# Substitutions in a nanobody against FliT

The target was the flagellar protein FliT from Natronospira: MAAVFEQEWLERLPLPRRALLERVAELQTEIAEAAAGGDWVRTSELERQRAGKLHQLYRNLDSLSGEEGEALAEVTRRLIEEDRALVDRVARERDRLGVELGSLRRGQRAVDAYTRHAEG

The starting nanobody, numbered sequentially along its chain, was: QVQLQESGGGLVQPGGSLRLSCAASGFTFSSVNSRWYRQAPGEEREFVAFISRNGSSINYADSVKGRFTISRDNGKNTLYLQMNSLKPEDTAVYFCVARMRLLTLSWGQGTQVTVSS

Backbone model:
């Protein structure tokens, strides 16, 4: 069911937009994998890449036919549904690790400031 | 029909090596990114390694970095995982995974790897 729906909408889109959608879908998977492994540096970098690709994807909408615009809207809705689940998962992991990392980073900043003051 | 068939699993002692293969058929293997995942008993499937369709981008889970090497031979429609310095915690069913659809991944049946004394 979902595979048939996805194929129909993708076939209506120009090749450059299909390529951008494919990159976005891959990035969403990579983000989930990086977050599950706790690689927050990579997670943040991948999120920036996804944002850039999404910006490109929605550029020049006036160039699309009504049928192409409808197709993009439907695939976008599905991407948003997947993105919500991803954002929720990443947010939960960041909140858990962020509380721990934030405390460590505040402590490290205090030590660095103290050390610099003592040296100088 | 799209198929991903893993092979090369087995029983090996800690410190040993295995090479997994995944034969792809029914689609253009060189047009898709691929992964290895694994699942230990009672656990969720876990990402192991990623390789882009042209081999230019590779990424590993931290738990396997330096020990495992993912590669592909697009001329033979085959994905590989070379596993060295195996540990008991690497015991799992290993799955070949390919993105053949925009929003879903296609999975092989898996091959068992058991690392035991």

Every structure and binding effect described here was predicted by computation rather than measured.

## M100L and R101S

The first candidate carried M100L and R101S in the binder's CDR3 loop, where Met100 had no steady target contact and Arg101 rested against target Ala3. With these substitutions, the binder was predicted to bind less tightly.

It adopted a different pose, with Leu100 grazing target Ala3 and Ser101 hydrogen-bonding to target Glu82. Neither substitution could be blamed alone. The starting nanobody remained the reference, the best design so far.

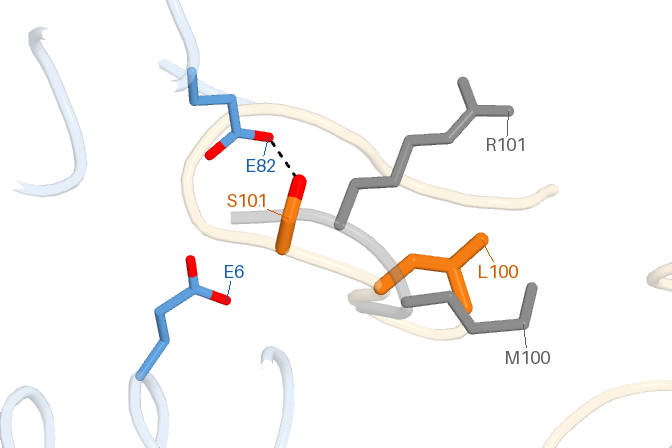
M100L and R101S near target Glu6 and Glu82, with the old binder laid onto the new pose, old side chains gray, new ones orange and target residues blue. The close-ups each come from a single predicted structure, whose polar contacts are dashed; some don't hold up in repeat predictions, and the text doesn't count them.

## R99T and L102V

In CDR3, Arg99 formed a salt bridge with target Glu26 and a hydrogen bond with Thr29, while Leu102 lay against target Glu6, Leu10, Leu21, Glu22 and Ala25. In the prediction, R99T with L102V appeared to compromise binding severely.

No reliable pose emerged. The lost positive charge was a plausible cause, although this pair alone could not establish it.

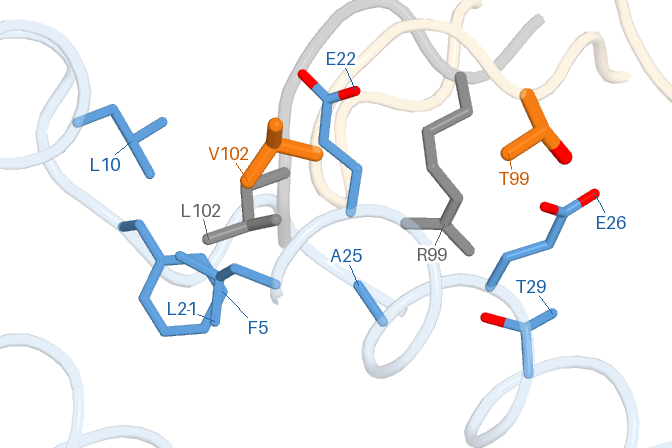
R99T and L102V with target Leu10, Leu21, Glu26 and Thr29.

## L102P

L102P replaced the same leucine, whose backbone also hydrogen-bonded to target Glu6. Its predicted effect on binding was favorable, and this candidate became the reference.

Pro102 touched only target Leu10 and Glu22, and binder Leu103 left target Arg78. However, CDR2 gained contacts: Phe50 with target Glu30, Ser57 with target Arg42, and Asn59 with the backbone of target Glu33. Replacing the leucine may have let the wider binding face settle better.

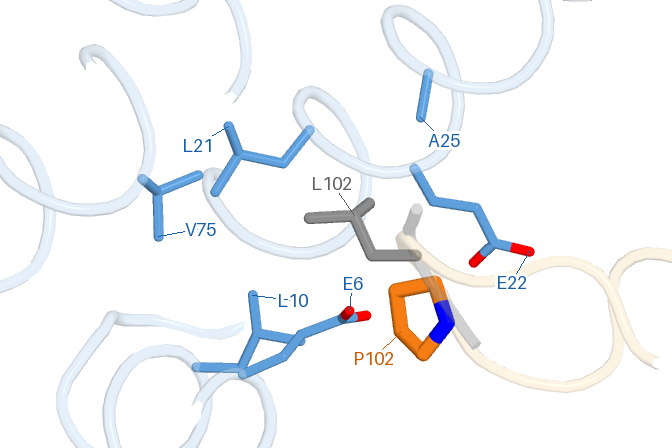
L102P with target Glu6, Leu10, Leu21 and Glu22.

## N33K

Consider N33K in CDR1, where Asn33 hydrogen-bonded to target Glu26. It left predicted binding about the same and was not kept.

Lys33 formed a salt bridge with target Glu30, but binder Ser57 lost its bond to target Arg42. The gain and losses may have cancelled.

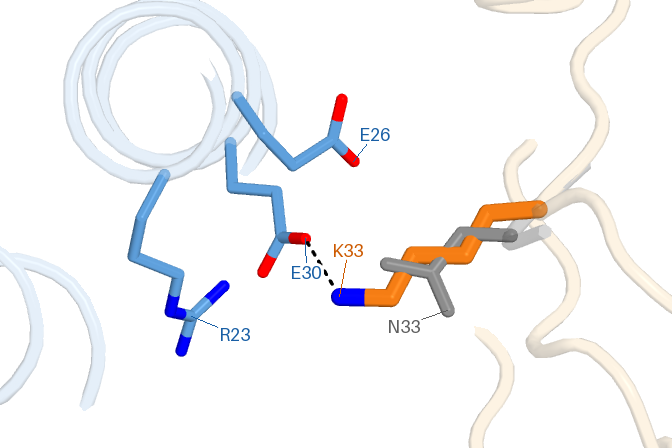
N33K with target Arg23, Glu26 and Glu30.

## P102V

P102V replaced the CDR3 proline that touched target Leu10 and Glu22. What it did, essentially, was leave predicted binding as it was, so proline stayed.

Val102 kept those contacts and added target Leu21, suggesting that proline's rigid ring was unnecessary. Because this candidate differed from the R99T and L102V candidate only at position 99, it also traced that earlier loss to R99T.

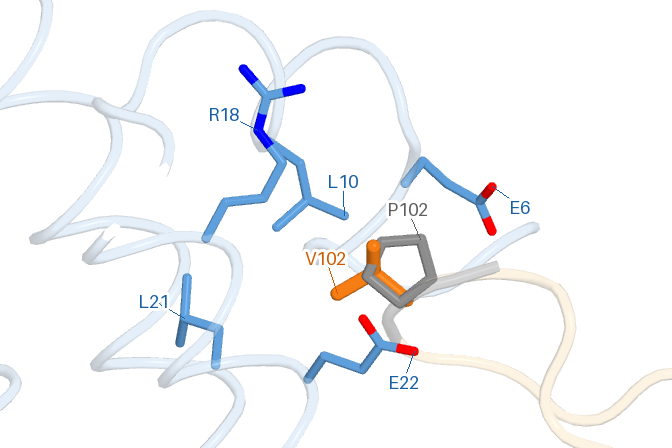
P102V with target Leu10, Leu21 and Glu22.

## R99I and R101N

In the reference, binder Arg99 engaged target Glu26, Thr29 and the backbone of Ala25, while Arg101 hydrogen-bonded to the backbone of target Ala3. With R99I and R101N, the binder was expected to bind far less tightly.

It could not be placed with confidence. Isoleucine offers neither arginine's charge nor its side-chain hydrogen bonds, a likely explanation, though R101N may have contributed.

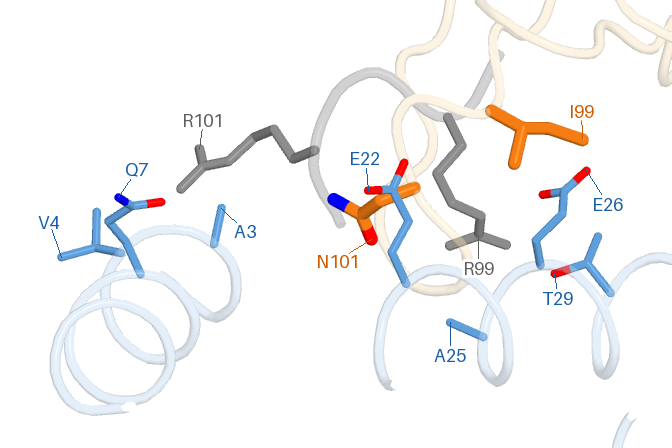
R99I and R101N, laid onto the reference pose, with target Ala3, Ala25, Glu26 and Thr29.

## S57R and R99H

S57R changed the CDR2 serine bonded to target Arg42, and R99H changed the arginine paired with target Glu26. As modelled, the pair appeared to weaken binding greatly.

The pose was uncertain. Histidine is shorter than arginine and mostly neutral, so it probably could not maintain the salt bridge. Binder Arg57 might also have repelled target Arg42.

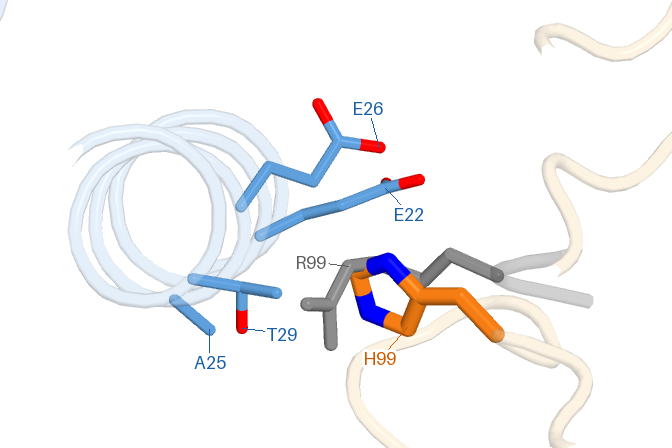
R99H with target Glu22, Ala25, Glu26 and Thr29.

## N33H

N33H replaced the CDR1 asparagine bonded to target Glu26. Its computed effect on binding was roughly neutral, and the reference stood.

His33 leaned against target Glu26 and framework Asp62 reached target Gly37, while binder Ser57 lost its bond to target Arg42. Position 33 seemed to accept several polar side chains.

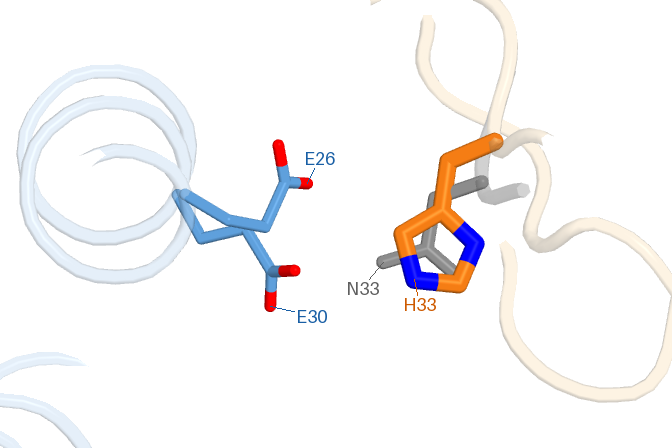
N33H with target Glu26 and Glu30.

## R35H

Consider R35H in CDR1, where Arg35 formed salt bridges with target Glu26 and Glu33. This single substitution sharply worsened predicted binding.

No dependable pose remained. Those glutamates lay about two helical turns apart, and spanning them probably required arginine's long, positively charged side chain.

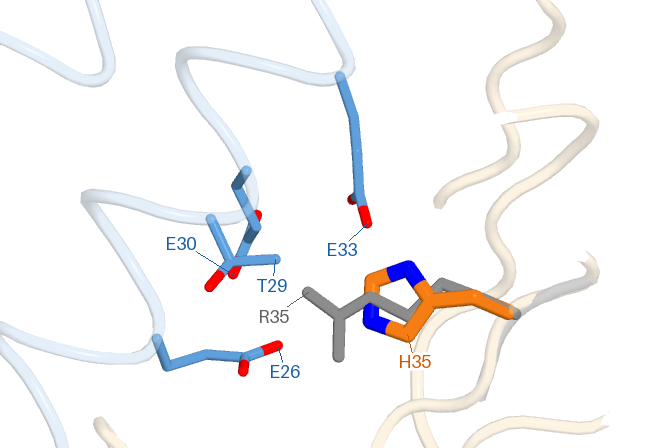
R35H, laid onto the reference pose, with target Glu26, Thr29 and Glu33.

## S57E and R99D

S57E and R99D placed acids where binder Ser57 had met target Arg42 and binder Arg99 had met target Ala25, Glu26 and Thr29. What they did was reduce predicted binding drastically.

The model gave no trustworthy arrangement. Asp99 would likely repel target Glu26, and any attraction between Glu57 and target Arg42 was apparently insufficient to compensate.

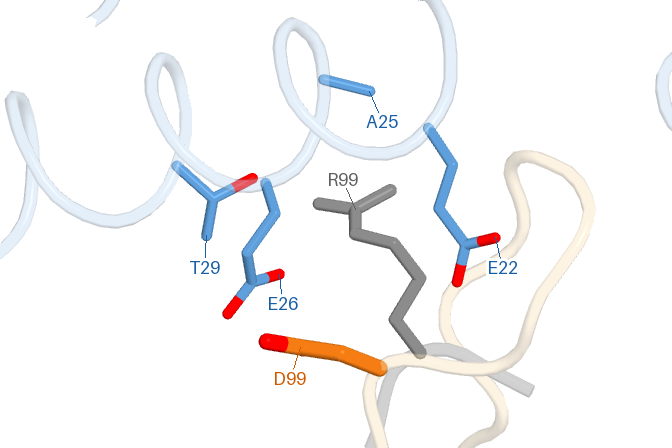
R99D, laid onto the reference pose, with target Glu22, Glu26 and Thr29.

## R53D and L103R

Arg53 in CDR2 had no steady target contact. Leu103 in CDR3 touched target Glu6, Leu10, Leu21 and Val75, and its backbone hydrogen-bonded to Glu6. With R53D and L103R, the binder was predicted to bind more tightly, and both entered the reference.

Arg103 formed salt bridges with target Glu6 and Glu82, bonded to the backbone of Leu21, and lay against Leu10 and Ala25. Elsewhere, binder Asp62 gained contact with target Gly37, while binder Arg101 and Thr104 lost contacts with target Ala3 and Glu6, respectively.

Arginine plausibly suited this mixed surface, offering a hydrocarbon stem to the nonpolar residues and a charged tip to the acids. Asp53 made no steady contact, but its contribution was not separated.

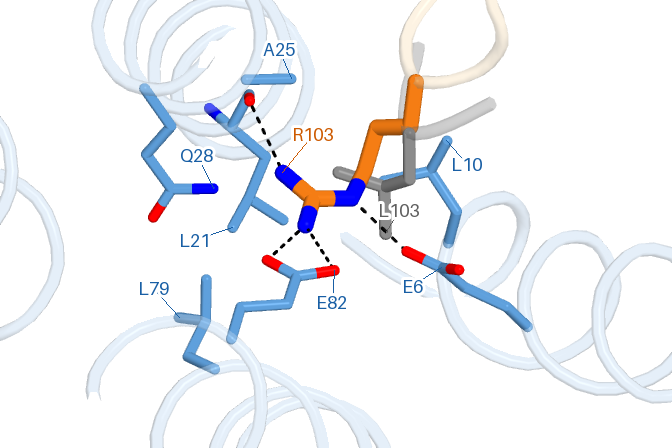
L103R with target Glu6, Leu10, Leu21 and Glu82.

## M100L and P102H

In CDR3, Met100 still lacked a steady partner, and Pro102 now touched only target Glu22. By prediction, M100L with P102H appeared to boost binding, and both were carried forward.

His102 lay against target Gln7 and hydrogen-bonded to it, whereas Leu100 made no lasting target contact. The new polar bond may have helped, but an effect of Leu100 on loop shape could not be excluded.

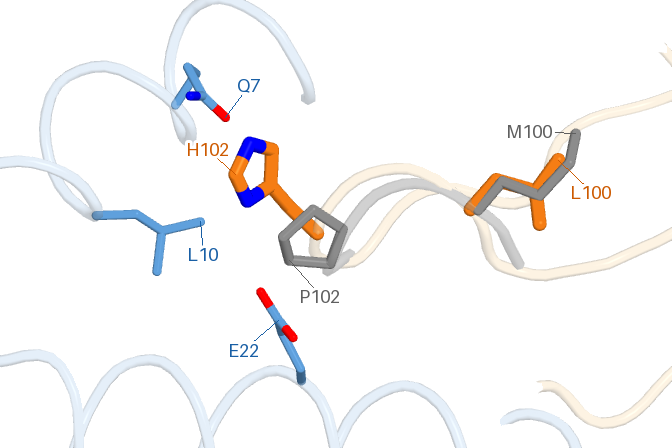
M100L and P102H with target Gln7, Leu10 and Glu22.

## R35S and I58T

Binder Arg35 bridged target Glu26 and Glu33 and touched Thr29, while Ile58 in CDR2 had no steady target contact. The predicted effect of R35S with I58T on binding was strongly unfavorable.

No convincing pose was found. Given the result for R35H, losing the arginine was probably sufficient to explain this.

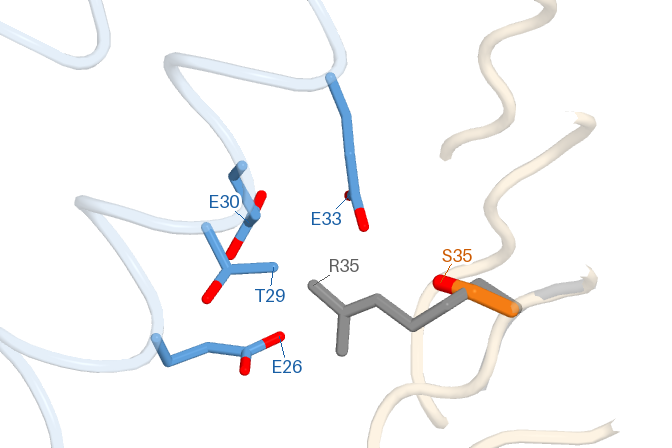
R35S, laid onto the reference pose, with target Glu26, Thr29 and Glu33.

## R35G

Consider R35G, which removed the binder side chain facing target Glu26, Thr29 and Glu33. It made predicted binding far worse.

The pose was again unresolved. With no accompanying substitution, this candidate strengthened the inference that the salt bridges of Arg35 anchored the binder.

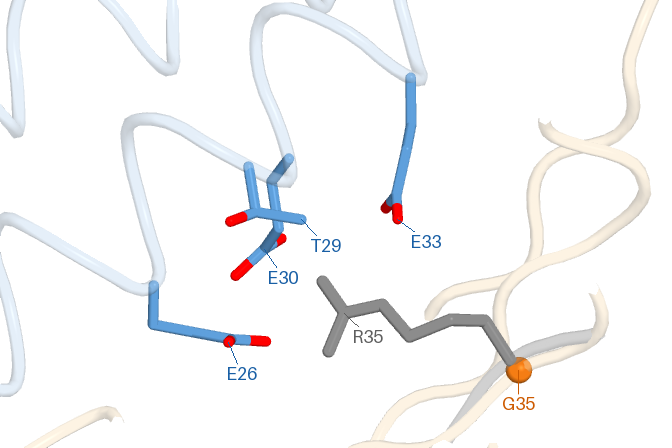
R35G, laid onto the reference pose, with target Glu26, Thr29 and Glu33.

## R35N and R99L

R35N and R99L replaced both binder arginines that converged on target Glu26. What the pair did was cut predicted binding severely.

The complex could not be modelled reliably. Neutral side chains presumably left this acidic stretch of helix without its charged partners.

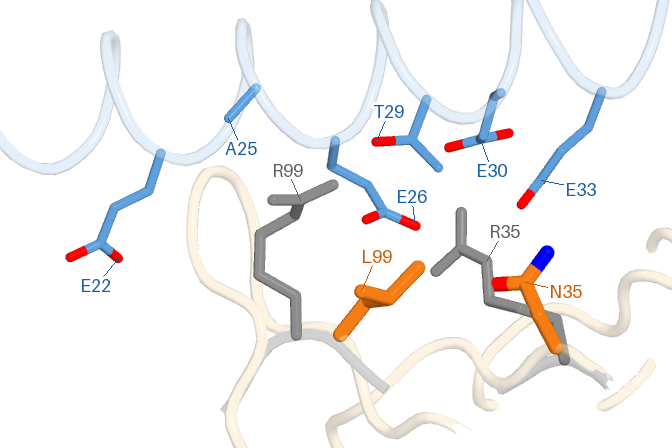
R35N and R99L, laid onto the reference pose, with target Ala25, Glu26, Thr29 and Glu33.

## R103I and T104I

In CDR3, Arg103 paired with target Glu6 and Glu82 and lay along Leu10, Leu21, Glu22 and Ala25, while Thr104 only brushed target Ala3. With R103I and T104I, the binder was expected to bind less tightly.

Ile103 retained contact with target Leu10, Leu21 and Ala25 but lost the polar bonds, and Ile104 had no steady partner. Nonpolar packing alone seemed a poorer match here, although T104I may have shared responsibility.

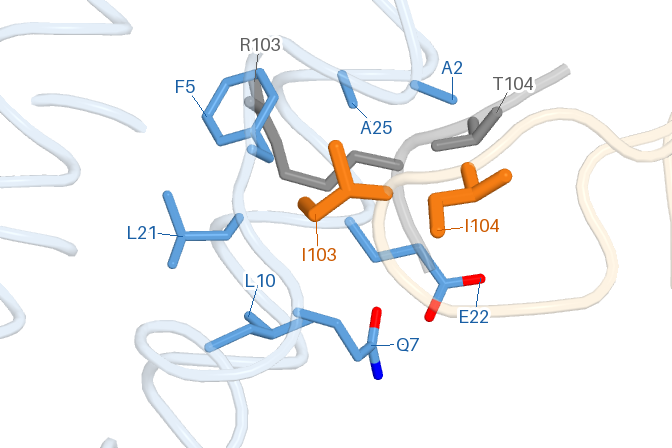
R103I and T104I with target Leu10, Leu21, Glu22 and Ala25.

## S57F and R99G

Binder Ser57 bonded to target Arg42, and Arg99 to target Ala25, Glu26 and Thr29. In the calculation, S57F with R99G appeared to compromise binding heavily, leaving the reference unchanged.

No credible pose resulted. Glycine has no side chain to replace arginine's bonds, which was the likeliest cause, while the effect of Phe57 remained unknown.

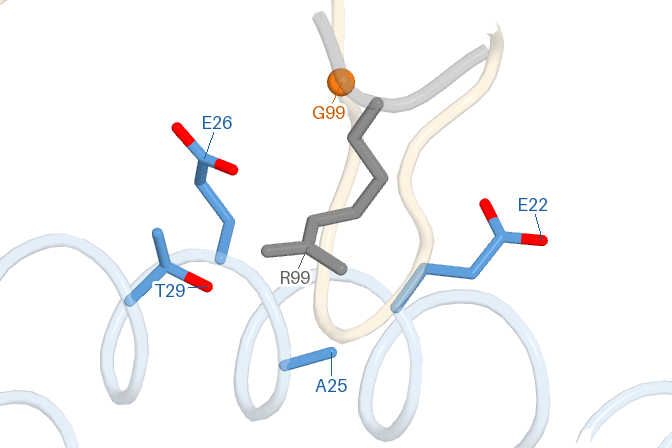
R99G with target Glu22, Ala25, Glu26 and Thr29.

## The resulting design

The best design overall was the reference established by M100L and P102H: QVQLQESGGGLVQPGGSLRLSCAASGFTFSSVNSRWYRQAPGEEREFVAFISDNGSSINYADSVKGRFTISRDNGKNTLYLQMNSLKPEDTAVYFCVARLRHRTLSWGQGTQVTVSS

It differed from the start by R53D, M100L, L102H (by way of proline) and L103R. It was predicted to bind far better than the starting nanobody, with a confidently modelled interface.

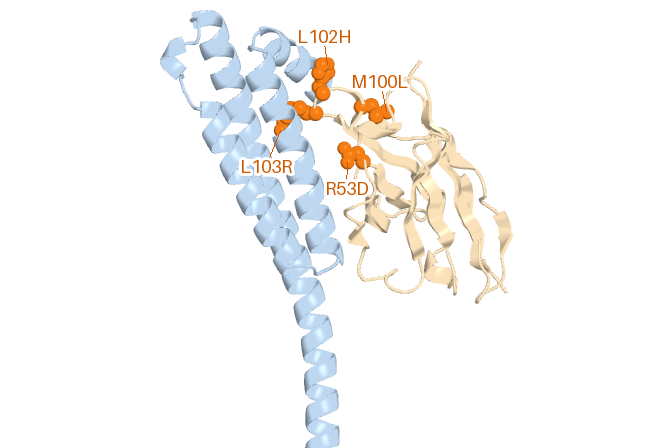
The whole final complex, with the target pale blue, the binder pale orange and the side chains that differ from the start as orange spheres.

## What the predictions favored

Above all, the predictions favored long, positive side chains against FliT's acidic helical surface. Binder Arg35 spanned target Glu26 and Glu33, and Arg99 engaged target Ala25, Glu26 and Thr29. Arginine also appeared to suit position 103, reaching target Glu6 and Glu82 across a nonpolar patch.

Around these anchors, the aromatic Tyr37, Phe47 and Phe50 met target Glu33 or Glu30, and Ser57 bonded to target Arg42, though none was varied alone. Position 33 tolerated asparagine, lysine or histidine. At position 102, proline and valine fared alike, and histidine, bonded to target Gln7, belonged to the best combination.

The predictions argued against a purely nonpolar pair at binder positions 103 and 104, and most strongly against replacing Arg35 or Arg99 with shorter, neutral side chains, or Arg99 with an acid.